Designing a minibinder against Desulfovibrio EutP

The binder covers a patch of the ethanolamine utilization protein EutP from Desulfovibrio where an arginine-bearing helix lies beside a proline-rich loop and a short helical stretch. The patch offers nonpolar side chains, positive charges and exposed backbone groups. All structures and outcomes here come from a structural model and are plausible predictions that no experiment has checked.

Target sequence, possibly one domain of the protein: MRRIMIMGERGAGRRSLARALGQAPVFMPQPLAVEYAGRFIIPPPEFLENRRFYRALITTAADCDSLLFIQDAARRTSAFPPGLARIFNRHVIGIITKTDLPDASLDRAARFLHNAGLQKTYALSVVSGEGMDTLRRNEPALFA

Starting binder, 70 residues in four helices: NREERERERRLKREIRRALEARPEFSRKMMEAYGAEDVDELVDLIYDILDAAGGAISLDELMEIDFDAVQ

Modelled complex:
């Protein structure tokens, strides 16, 4: 079973995505702590906002088979600085969430993730299920 | 732990030399990651390389484009 690190801003849908990928236990988040929840590893969103936590992100990523960067499609900003995905030098996948919201922009979200160093992005909605089949076909190792 | 401190000092000197040779890279990474001067950037890069445990080398890191989306 793959261990998956899920990174993203508060409210981007990290835990909802984990549930859709399968074998997600009940999450028990704690402030400013990395959550280890079964096969999922969820750093707090503050770790993206402050470079002092990047050491912890990189160390934690060594325990994971896949890294996910989640960008909320309705946000006009991104917490992912340029090139961050490339620093890990590992398998990193971009996920565009909240695509069902009226203010969602796939192009804007993809541009943020591309700037963060990602080439592969998948747009989806865990609410409607749109895009999940494409993700499963192209990244089957993410699914239970 | 004298050997670890000497290794750290040596790696930080190598990082500083690489940054001084690449002023555009240094400027871009300082802007992207909020380092106020080269000393802070050296410390940040050292922490990245040390945490990575060899997963990324200094040369590989220097090839990353940290330019903000235009």
């Amino acid at each position: 079973m793959r261990r998956i690190m899920i990174m993203g801003e508060r409210g981007a849908g990290r835990r909802s995505l984990a549930r859709a990928l399968g074998q997600a236990p009940v999450f028990m988040p704690q402030p400013l702590a990395v959550e280890y929840a079964g096969r999922f590893i969820i750093p707090p969103p503050e770790f993206l906002e402050n470079r002092r936590f990047y050491r912890a992100l990189i160390t934690t990523a060594a325990d994971c088979d896949s890294l996910l960067f989640i960008q909320d499609a309705a946000r006009r900003t991104s917490a992912f600085p340029p090139g961050l995905a490339r620093i890990f030098n590992r398998h990193v996948i971009g996920i565009i969430t909240k695509t069902d919201l009226p203010d969602a922009s796939l192009d804007r979200a993809a541009r943020f993730l591309h700037n963060a160093g990602l080439q592969k992005t998948y747009a989806l909605s865990v609410v409607s299920g749109e895009g999940m089949d494409t993700l499963r076909r192209n990244e089957p190792a993410l699914f239970a | 732990n004298r050997e670890e401190r000497e290794r750290e000092r040596r790696l930080k000197r190598e990082i500083r030399r690489a940054l001084e040779a690449r002023p555009e890279f240094s400027r871009k990474m300082m802007e992207a990651y909020g380092a106020e001067d080269v000393d802070e950037l050296v410390d940040l890069i050292y922490d990245i390389l040390d945490a990575a445990g060899g997963a990324i080398s200094l040369d590989e890191l220097m090839e990353i484009d940290f330019d903000a989306v235009q």

At the outset, binder helix 2 meets the target's Pro81 and Pro82, helix 3 runs along its Arg51, Arg55 and Ile58, and helix 4 covers its Arg86 and Ile87. Each step applies script-chosen swaps to the template, the best design so far, and is compared with it. All swaps are in the binder.

Step 1. V38I/D67E comes out ahead in the prediction and becomes the template. Binder position 38, in helix 3, has no lasting target contact as either valine or isoleucine. In helix 4, Asp67 hydrogen bonds through its backbone to target Asn115, whereas the longer Glu67 only grazes Asn115 and Pro82. These contacts do not explain the gain.

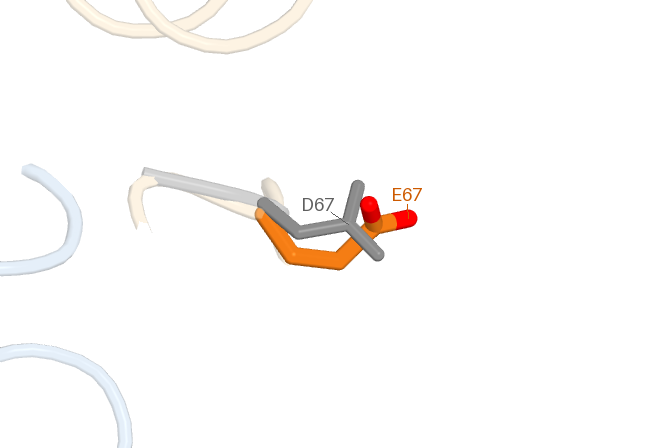
D67E, with no target residue near enough to draw; close-ups show the old side chain in gray, the new in orange and any target residues in blue. Dashes in these pictures mark polar contacts in a single prediction; the text counts only contacts that most of the models share.

Step 2. M29Y/A52K is computed to be strongly unfavorable. The binder's Met29, in helix 2, has no regular target contact, and its Ala52, in helix 3, just brushes target Ile58. Both replacements add bulk, but the model cannot place the variant reliably, so the cause is unclear.

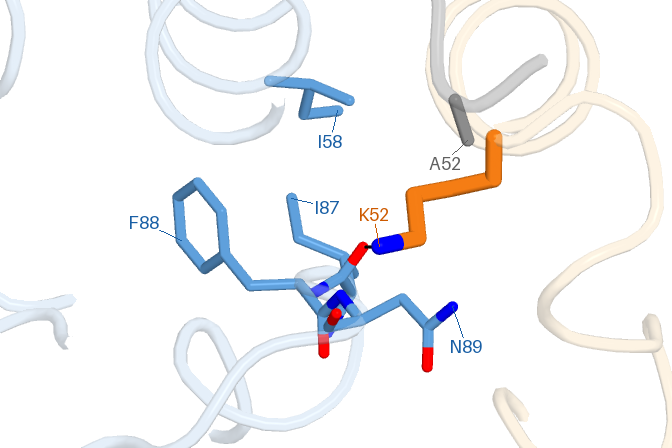
A52K beside target Ile58, Ile87, Phe88 and Asn89.

Step 3. A32W/E67L falls far behind in the prediction. The binder's Ala32 rests against target Pro82, and its Glu67 makes only glancing contacts. No dependable complex emerges. Tryptophan may be too large for the space beside the proline, though losing the charge at 67 could also matter.

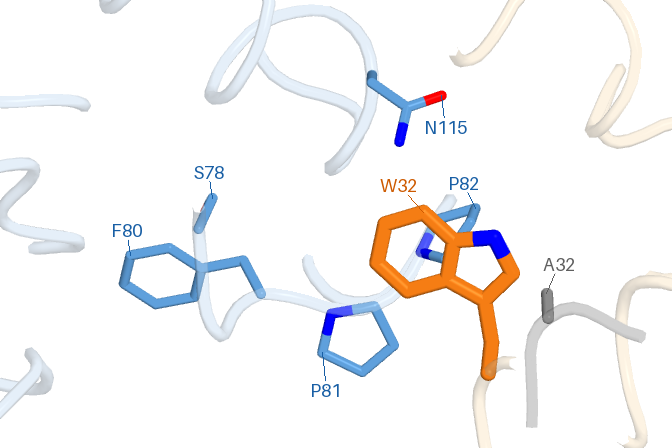
A32W near target Phe80, Pro81 and Pro82.

Step 4. For Y33T/A52I, the computed effect is very unfavorable. The binder's Tyr33, in helix 2, lies against target Tyr54, Pro81 and Ile87 and hydrogen bonds to the backbone of Pro82 and Leu84. Threonine is probably too short to do either job, while isoleucine adds a branched side chain near target Ile58. The variant's placement is uncertain, so their effects cannot be separated.

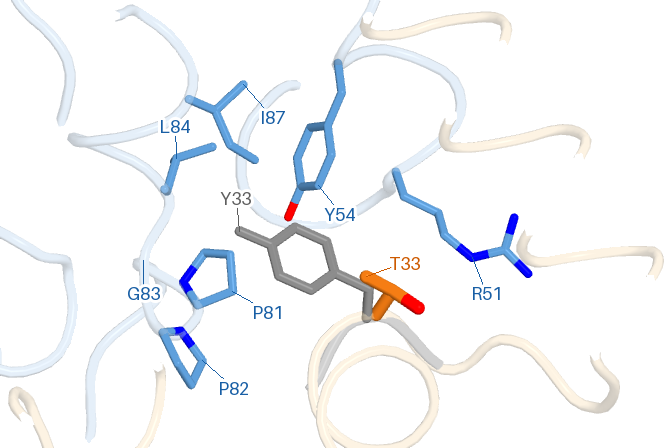
Y33T laid onto the template's pose, among target Tyr54, Pro81, Pro82, Leu84 and Ile87.

Step 5. L44F/A52K is computed to be favorable, and both swaps carry forward. In helix 3, Leu44 contacts target Arg51, and the broader ring of Phe44 reaches Tyr54 too, a natural partner for an aromatic group. Lys52 replaces alanine's faint contact with a backbone hydrogen bond to target Thr59. The binder's Leu61 now meets target Ile87 and its Glu67 backbone bonds to Asn115, while its Asp47 loses a backbone bond to Arg55. Since Lys52 is tolerated here, M29Y is the likelier problem in step 2.

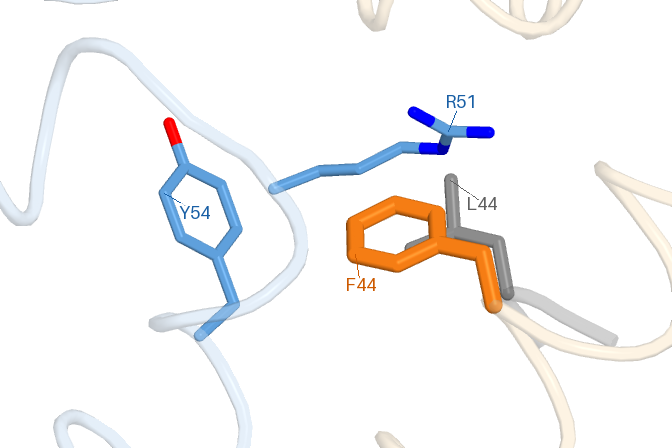
L44F with target Arg51 and Tyr54.

Step 6. Y33L/D47I/I56M comes out far behind in the prediction. The swaps remove the hydrogen-bonding ring of binder Tyr33, take away the salt bridge from Asp47 in helix 3 to target Arg55, and alter Ile56, a loop residue touching target Ile87. The model finds no convincing arrangement, perhaps because so much of the interface changes at once.

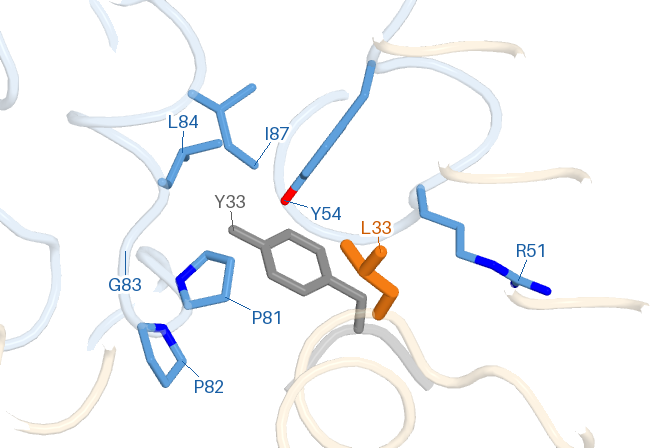
Y33L laid onto the template's pose, near target Arg51, Tyr54, Pro81 and Ile87.

Step 7. K12R/Y33F/D50E is computed to be highly unfavorable. Binder position 12, in helix 1, stays off the interface. Phe33 keeps the ring contacts but, lacking a hydroxyl, cannot bond to the backbone of target Pro82 and Leu84. In helix 3, Glu50 loses the salt bridge that Asp50 makes with target Arg55, despite having the same charge. Binder residues 60, 61 and 67 also lose contacts. The missing polar interactions plausibly account for the drop.

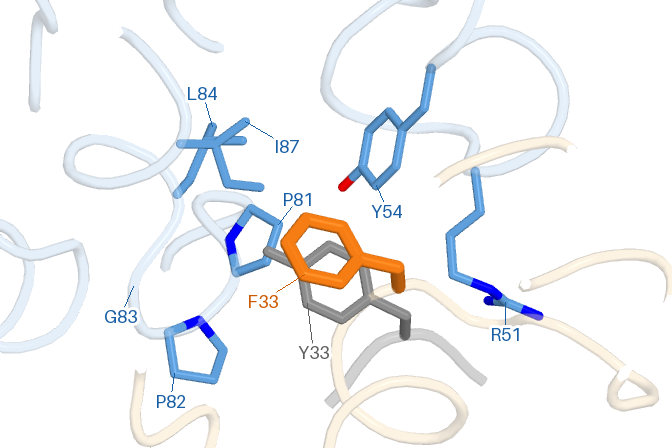
Y33F among target Tyr54, Pro81, Pro82, Leu84 and Ile87.

Step 8. With N1M/M29Y/Y33L, the design lands far behind in the prediction. The binder's Asn1 and Met29 have no persistent target contacts, so the evident loss is Tyr33's network around the target's proline loop. Tyrosine at 29 may also disturb helix 2, but the modelled complex is too uncertain to tell.

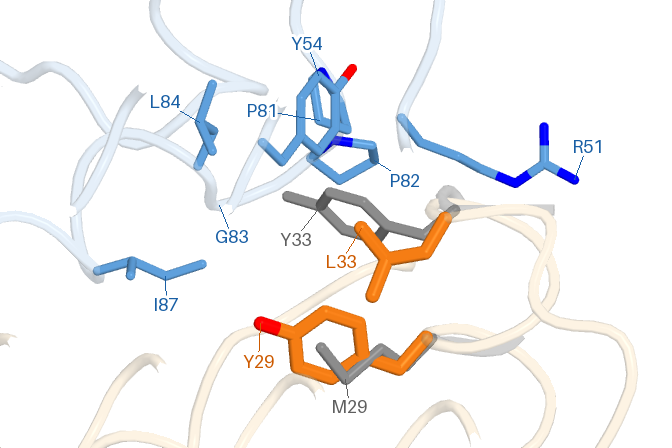
Y33L and M29Y, with target Arg51, Tyr54, Pro81, Pro82 and Ile87.

Step 9. N1M/Y33L is computed to be strongly unfavorable. The model cannot settle on a placement even with Met29 retained. Because the binder's N-terminal residue makes no regular target contact, the likelier cause is that leucine, in this setting, cannot make up for the ring and hydroxyl of Tyr33.

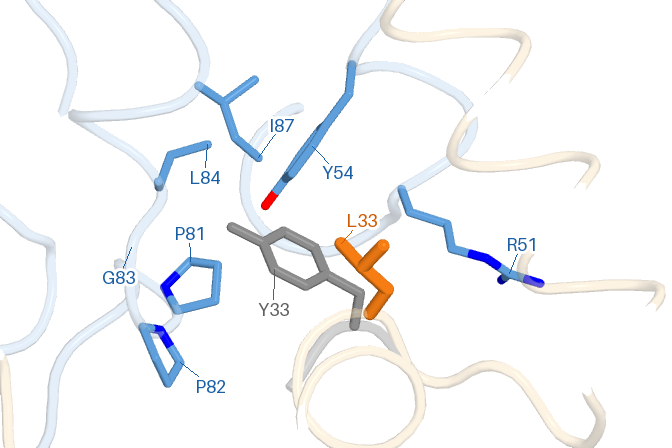
Y33L laid onto the template's pose, beside target Tyr54, Pro81, Pro82 and Leu84.

Step 10. The prediction puts G53P/E60L far behind. The binder's Gly53, in the loop after helix 3, makes a backbone hydrogen bond to target Arg90, and its Glu60, in helix 4, bonds to Asn89. Proline restricts the backbone and leucine's side chain cannot hydrogen bond. Either could explain why no reliable complex is obtained.

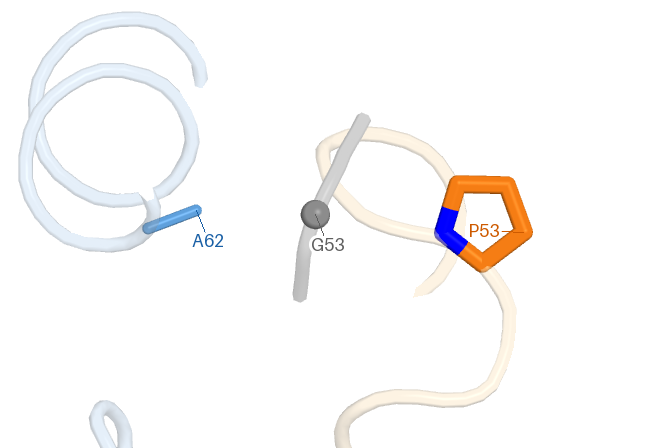
G53P laid onto the template's pose, near target Ala62.

Step 11. K52N/F66H is computed to be unfavorable by a wide margin. Binder Asn52 bonds to the backbone of target Ile87, in place of Lys52's bond to Thr59. In helix 4, Phe66 covers target Pro82, Gly83 and Ile87, but the more polar His66 holds none of them. The binder's Tyr33 also loses its bonds to the proline loop. Uncovering this nonpolar patch may loosen the neighboring contacts.

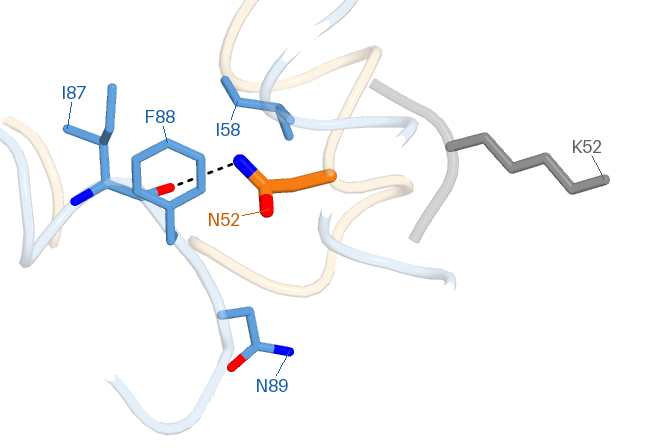
K52N, with the old binder laid onto the new pose, near target Ile58, Ile87, Phe88 and Asn89.

Step 12. F44V/I56H/E67R trails far behind in the prediction. Valine shortens the binder side chain that spans target Arg51 and Tyr54, histidine puts a polar ring by target Ile87, and arginine reverses the charge at binder position 67. Each is a possible liability, and the variant has no trustworthy pose to distinguish them.

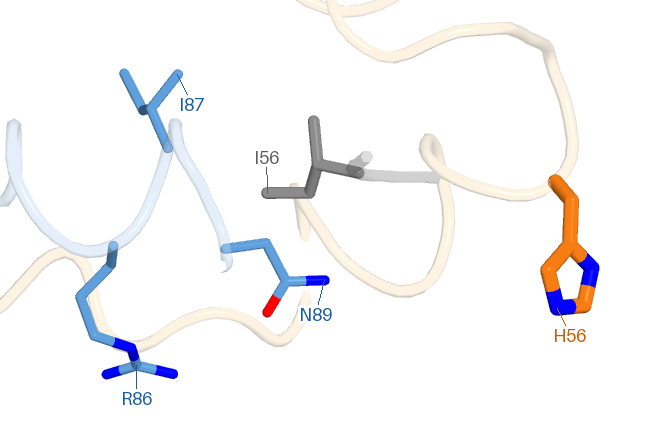
I56H laid onto the template's pose, beside target Arg86, Ile87 and Asn89.

Step 13. The computed result for G34M/E67Y is very unfavorable. Binder position 34, in the loop after helix 2, only skims target Arg51 as either residue. Tyr67 gives up Glu67's backbone bond to target Asn115 for a faint touch on Pro82, and binder Leu61 leaves Ile87. These changes seem small for such a drop, so the loop may need glycine's flexibility.

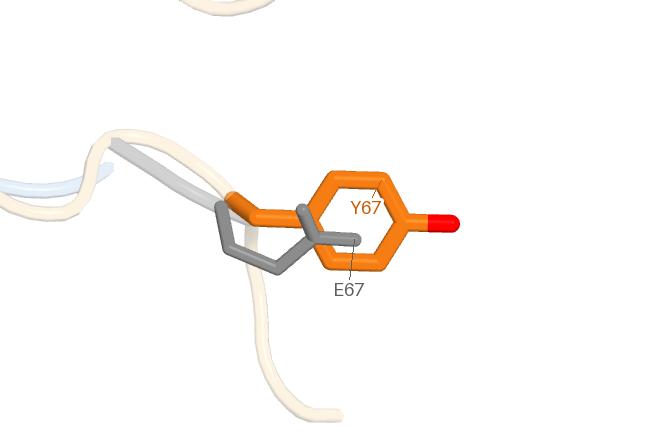
E67Y, with no target residue close enough to be drawn.

Step 14. E40L/D65Q comes out far behind in the prediction. The binder's Glu40, in helix 3, forms a salt bridge with target Arg51 that leucine cannot make, whereas its Asp65, in helix 4, hardly reaches target Gly83. The lost charge pair is the more obvious suspect, although the variant cannot be positioned with confidence.

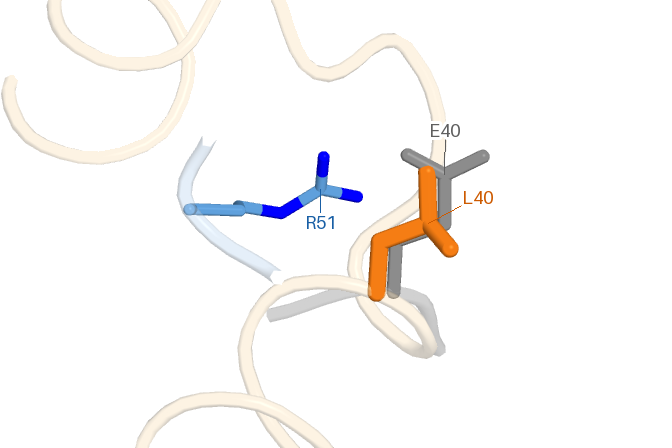
E40L laid onto the template's pose, opposite target Arg51.

Step 15. A32V/A51M is computed to be heavily unfavorable. Binder Val32 keeps alanine's contact with target Pro82. In helix 3, Ala51 sits against target Arg55 and Ile58, while Met51 leaves Arg55 and stretches to Ala62, Phe88 and Arg90. The binder shifts and makes some new contacts, but its Glu40 and Phe44 both lose target Arg51. The longer side chain seems to gain local contact at the expense of the overall fit.

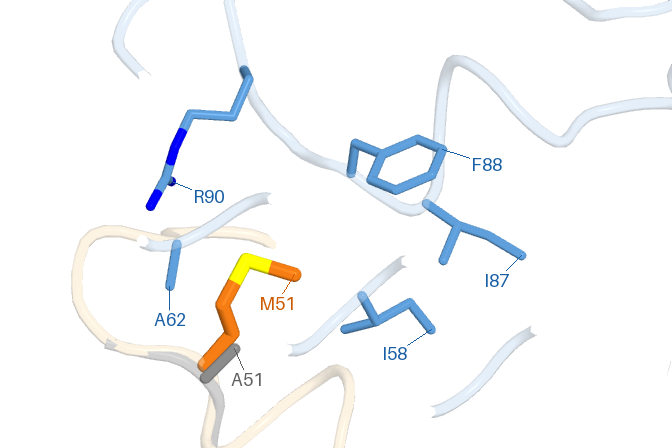
A51M, with the old binder laid onto the new pose, among target Ile58, Ala62, Phe88 and Arg90.

Step 16. G53N/E60Q ends up far behind in the prediction. Binder Asn53 preserves the backbone bond to target Arg90, but the neutral Gln60 loses Glu60's bond to Asn89. The binder also drops the contacts of its Tyr33 with target Leu84, Ala51 with Arg55, and Lys52 with Thr59. Even mild changes around this loop appear to unsettle the wider interface.

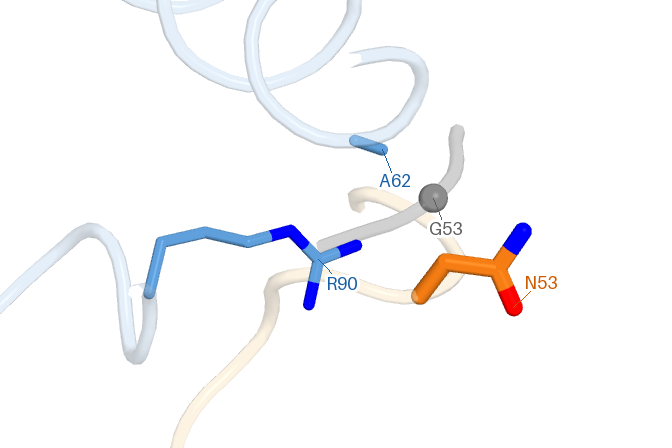
G53N near target Ala62 and Arg90.

Step 17. A32Y/I64V is computed to be strongly unfavorable. Tyrosine puts a large ring where binder Ala32 meets target Pro82, and valine trims Ile64, which lies against target Arg86 and Ile87 from helix 4. The model offers no firm placement. As in step 3, crowding at 32 is a reasonable but unproven explanation.

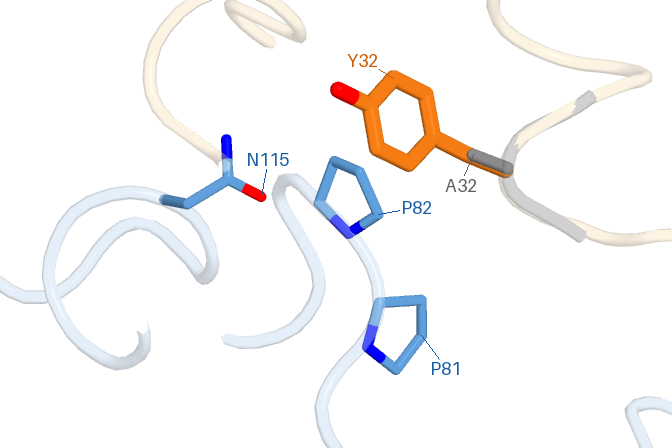
A32Y laid onto the template's pose, near target Pro81, Pro82 and Asn115.

Step 18. Y33L/D47I/D65F comes out ahead in the prediction and becomes the template. Binder Leu33 gives up tyrosine's bonds to the proline loop, but contacts target Pro81 and Arg51 and makes a backbone bond to the latter. Ile47 trades a salt bridge for nonpolar contact with target Tyr54 and Arg55. Phe65 covers target Pro82 and Ile87, where Asp65 only grazed Gly83. The binder shifts, bringing its Phe44 to target Pro81 and its Lys52 to Ile58 and the Ile87 backbone, while its Ala55 and Ile56 lose their contacts. Step 6 has the same first two swaps with I56M instead of D65F, which suggests that Phe65, the retained Ile56, or both make this arrangement possible.

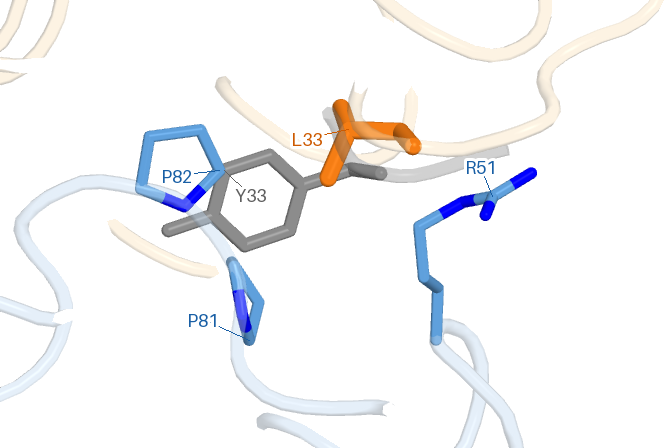
Y33L, with the old binder laid onto the new pose, beside target Arg51, Pro81 and Pro82.

The best design overall is that of step 18, carrying Y33L/V38I/L44F/D47I/A52K/D65F/D67E. It comes out far ahead of the start in the prediction, with a confidently modelled interface.

Final sequence: NREERERERRLKREIRRALEARPEFSRKMMEALGAEDIDELVDFIYIILDAKGGAISLDELMEIFFEAVQ

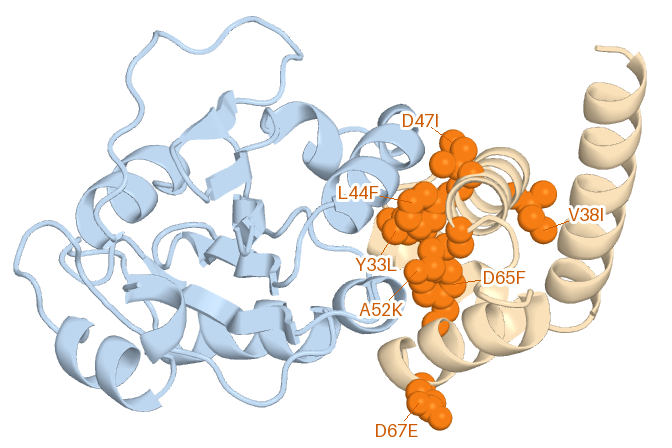
The final complex, with the target in pale blue, the binder in pale orange and the side chains that differ from the start as orange spheres.

The predictions favor a binder that covers the target's Tyr54, Ile58, Pro81, Pro82 and Ile87 with nonpolar side chains. Aromatic rings at binder positions 44 and 65 serve this purpose, supported by aliphatic residues at 33, 47, 48, 61 and 64. Acidic residues complete the interface, with binder Glu40 pairing with target Arg51, Asp50 with Arg55, and Glu67 with Arg86. Binder Lys52 adds contact with target Ile58 and a bond to the Ile87 backbone.

The predictions also favor alanine at binder positions 32 and 51, methionine at 29, and glycine at 34 and 53. They argue against removing the acids at 40 and 60 or putting polar rings at 56 and 66, although all these lessons come from combined swaps. Position 33 depends on its surroundings: tyrosine is preferred in the earlier pose, and leucine comes out ahead only alongside Ile47 and Phe65.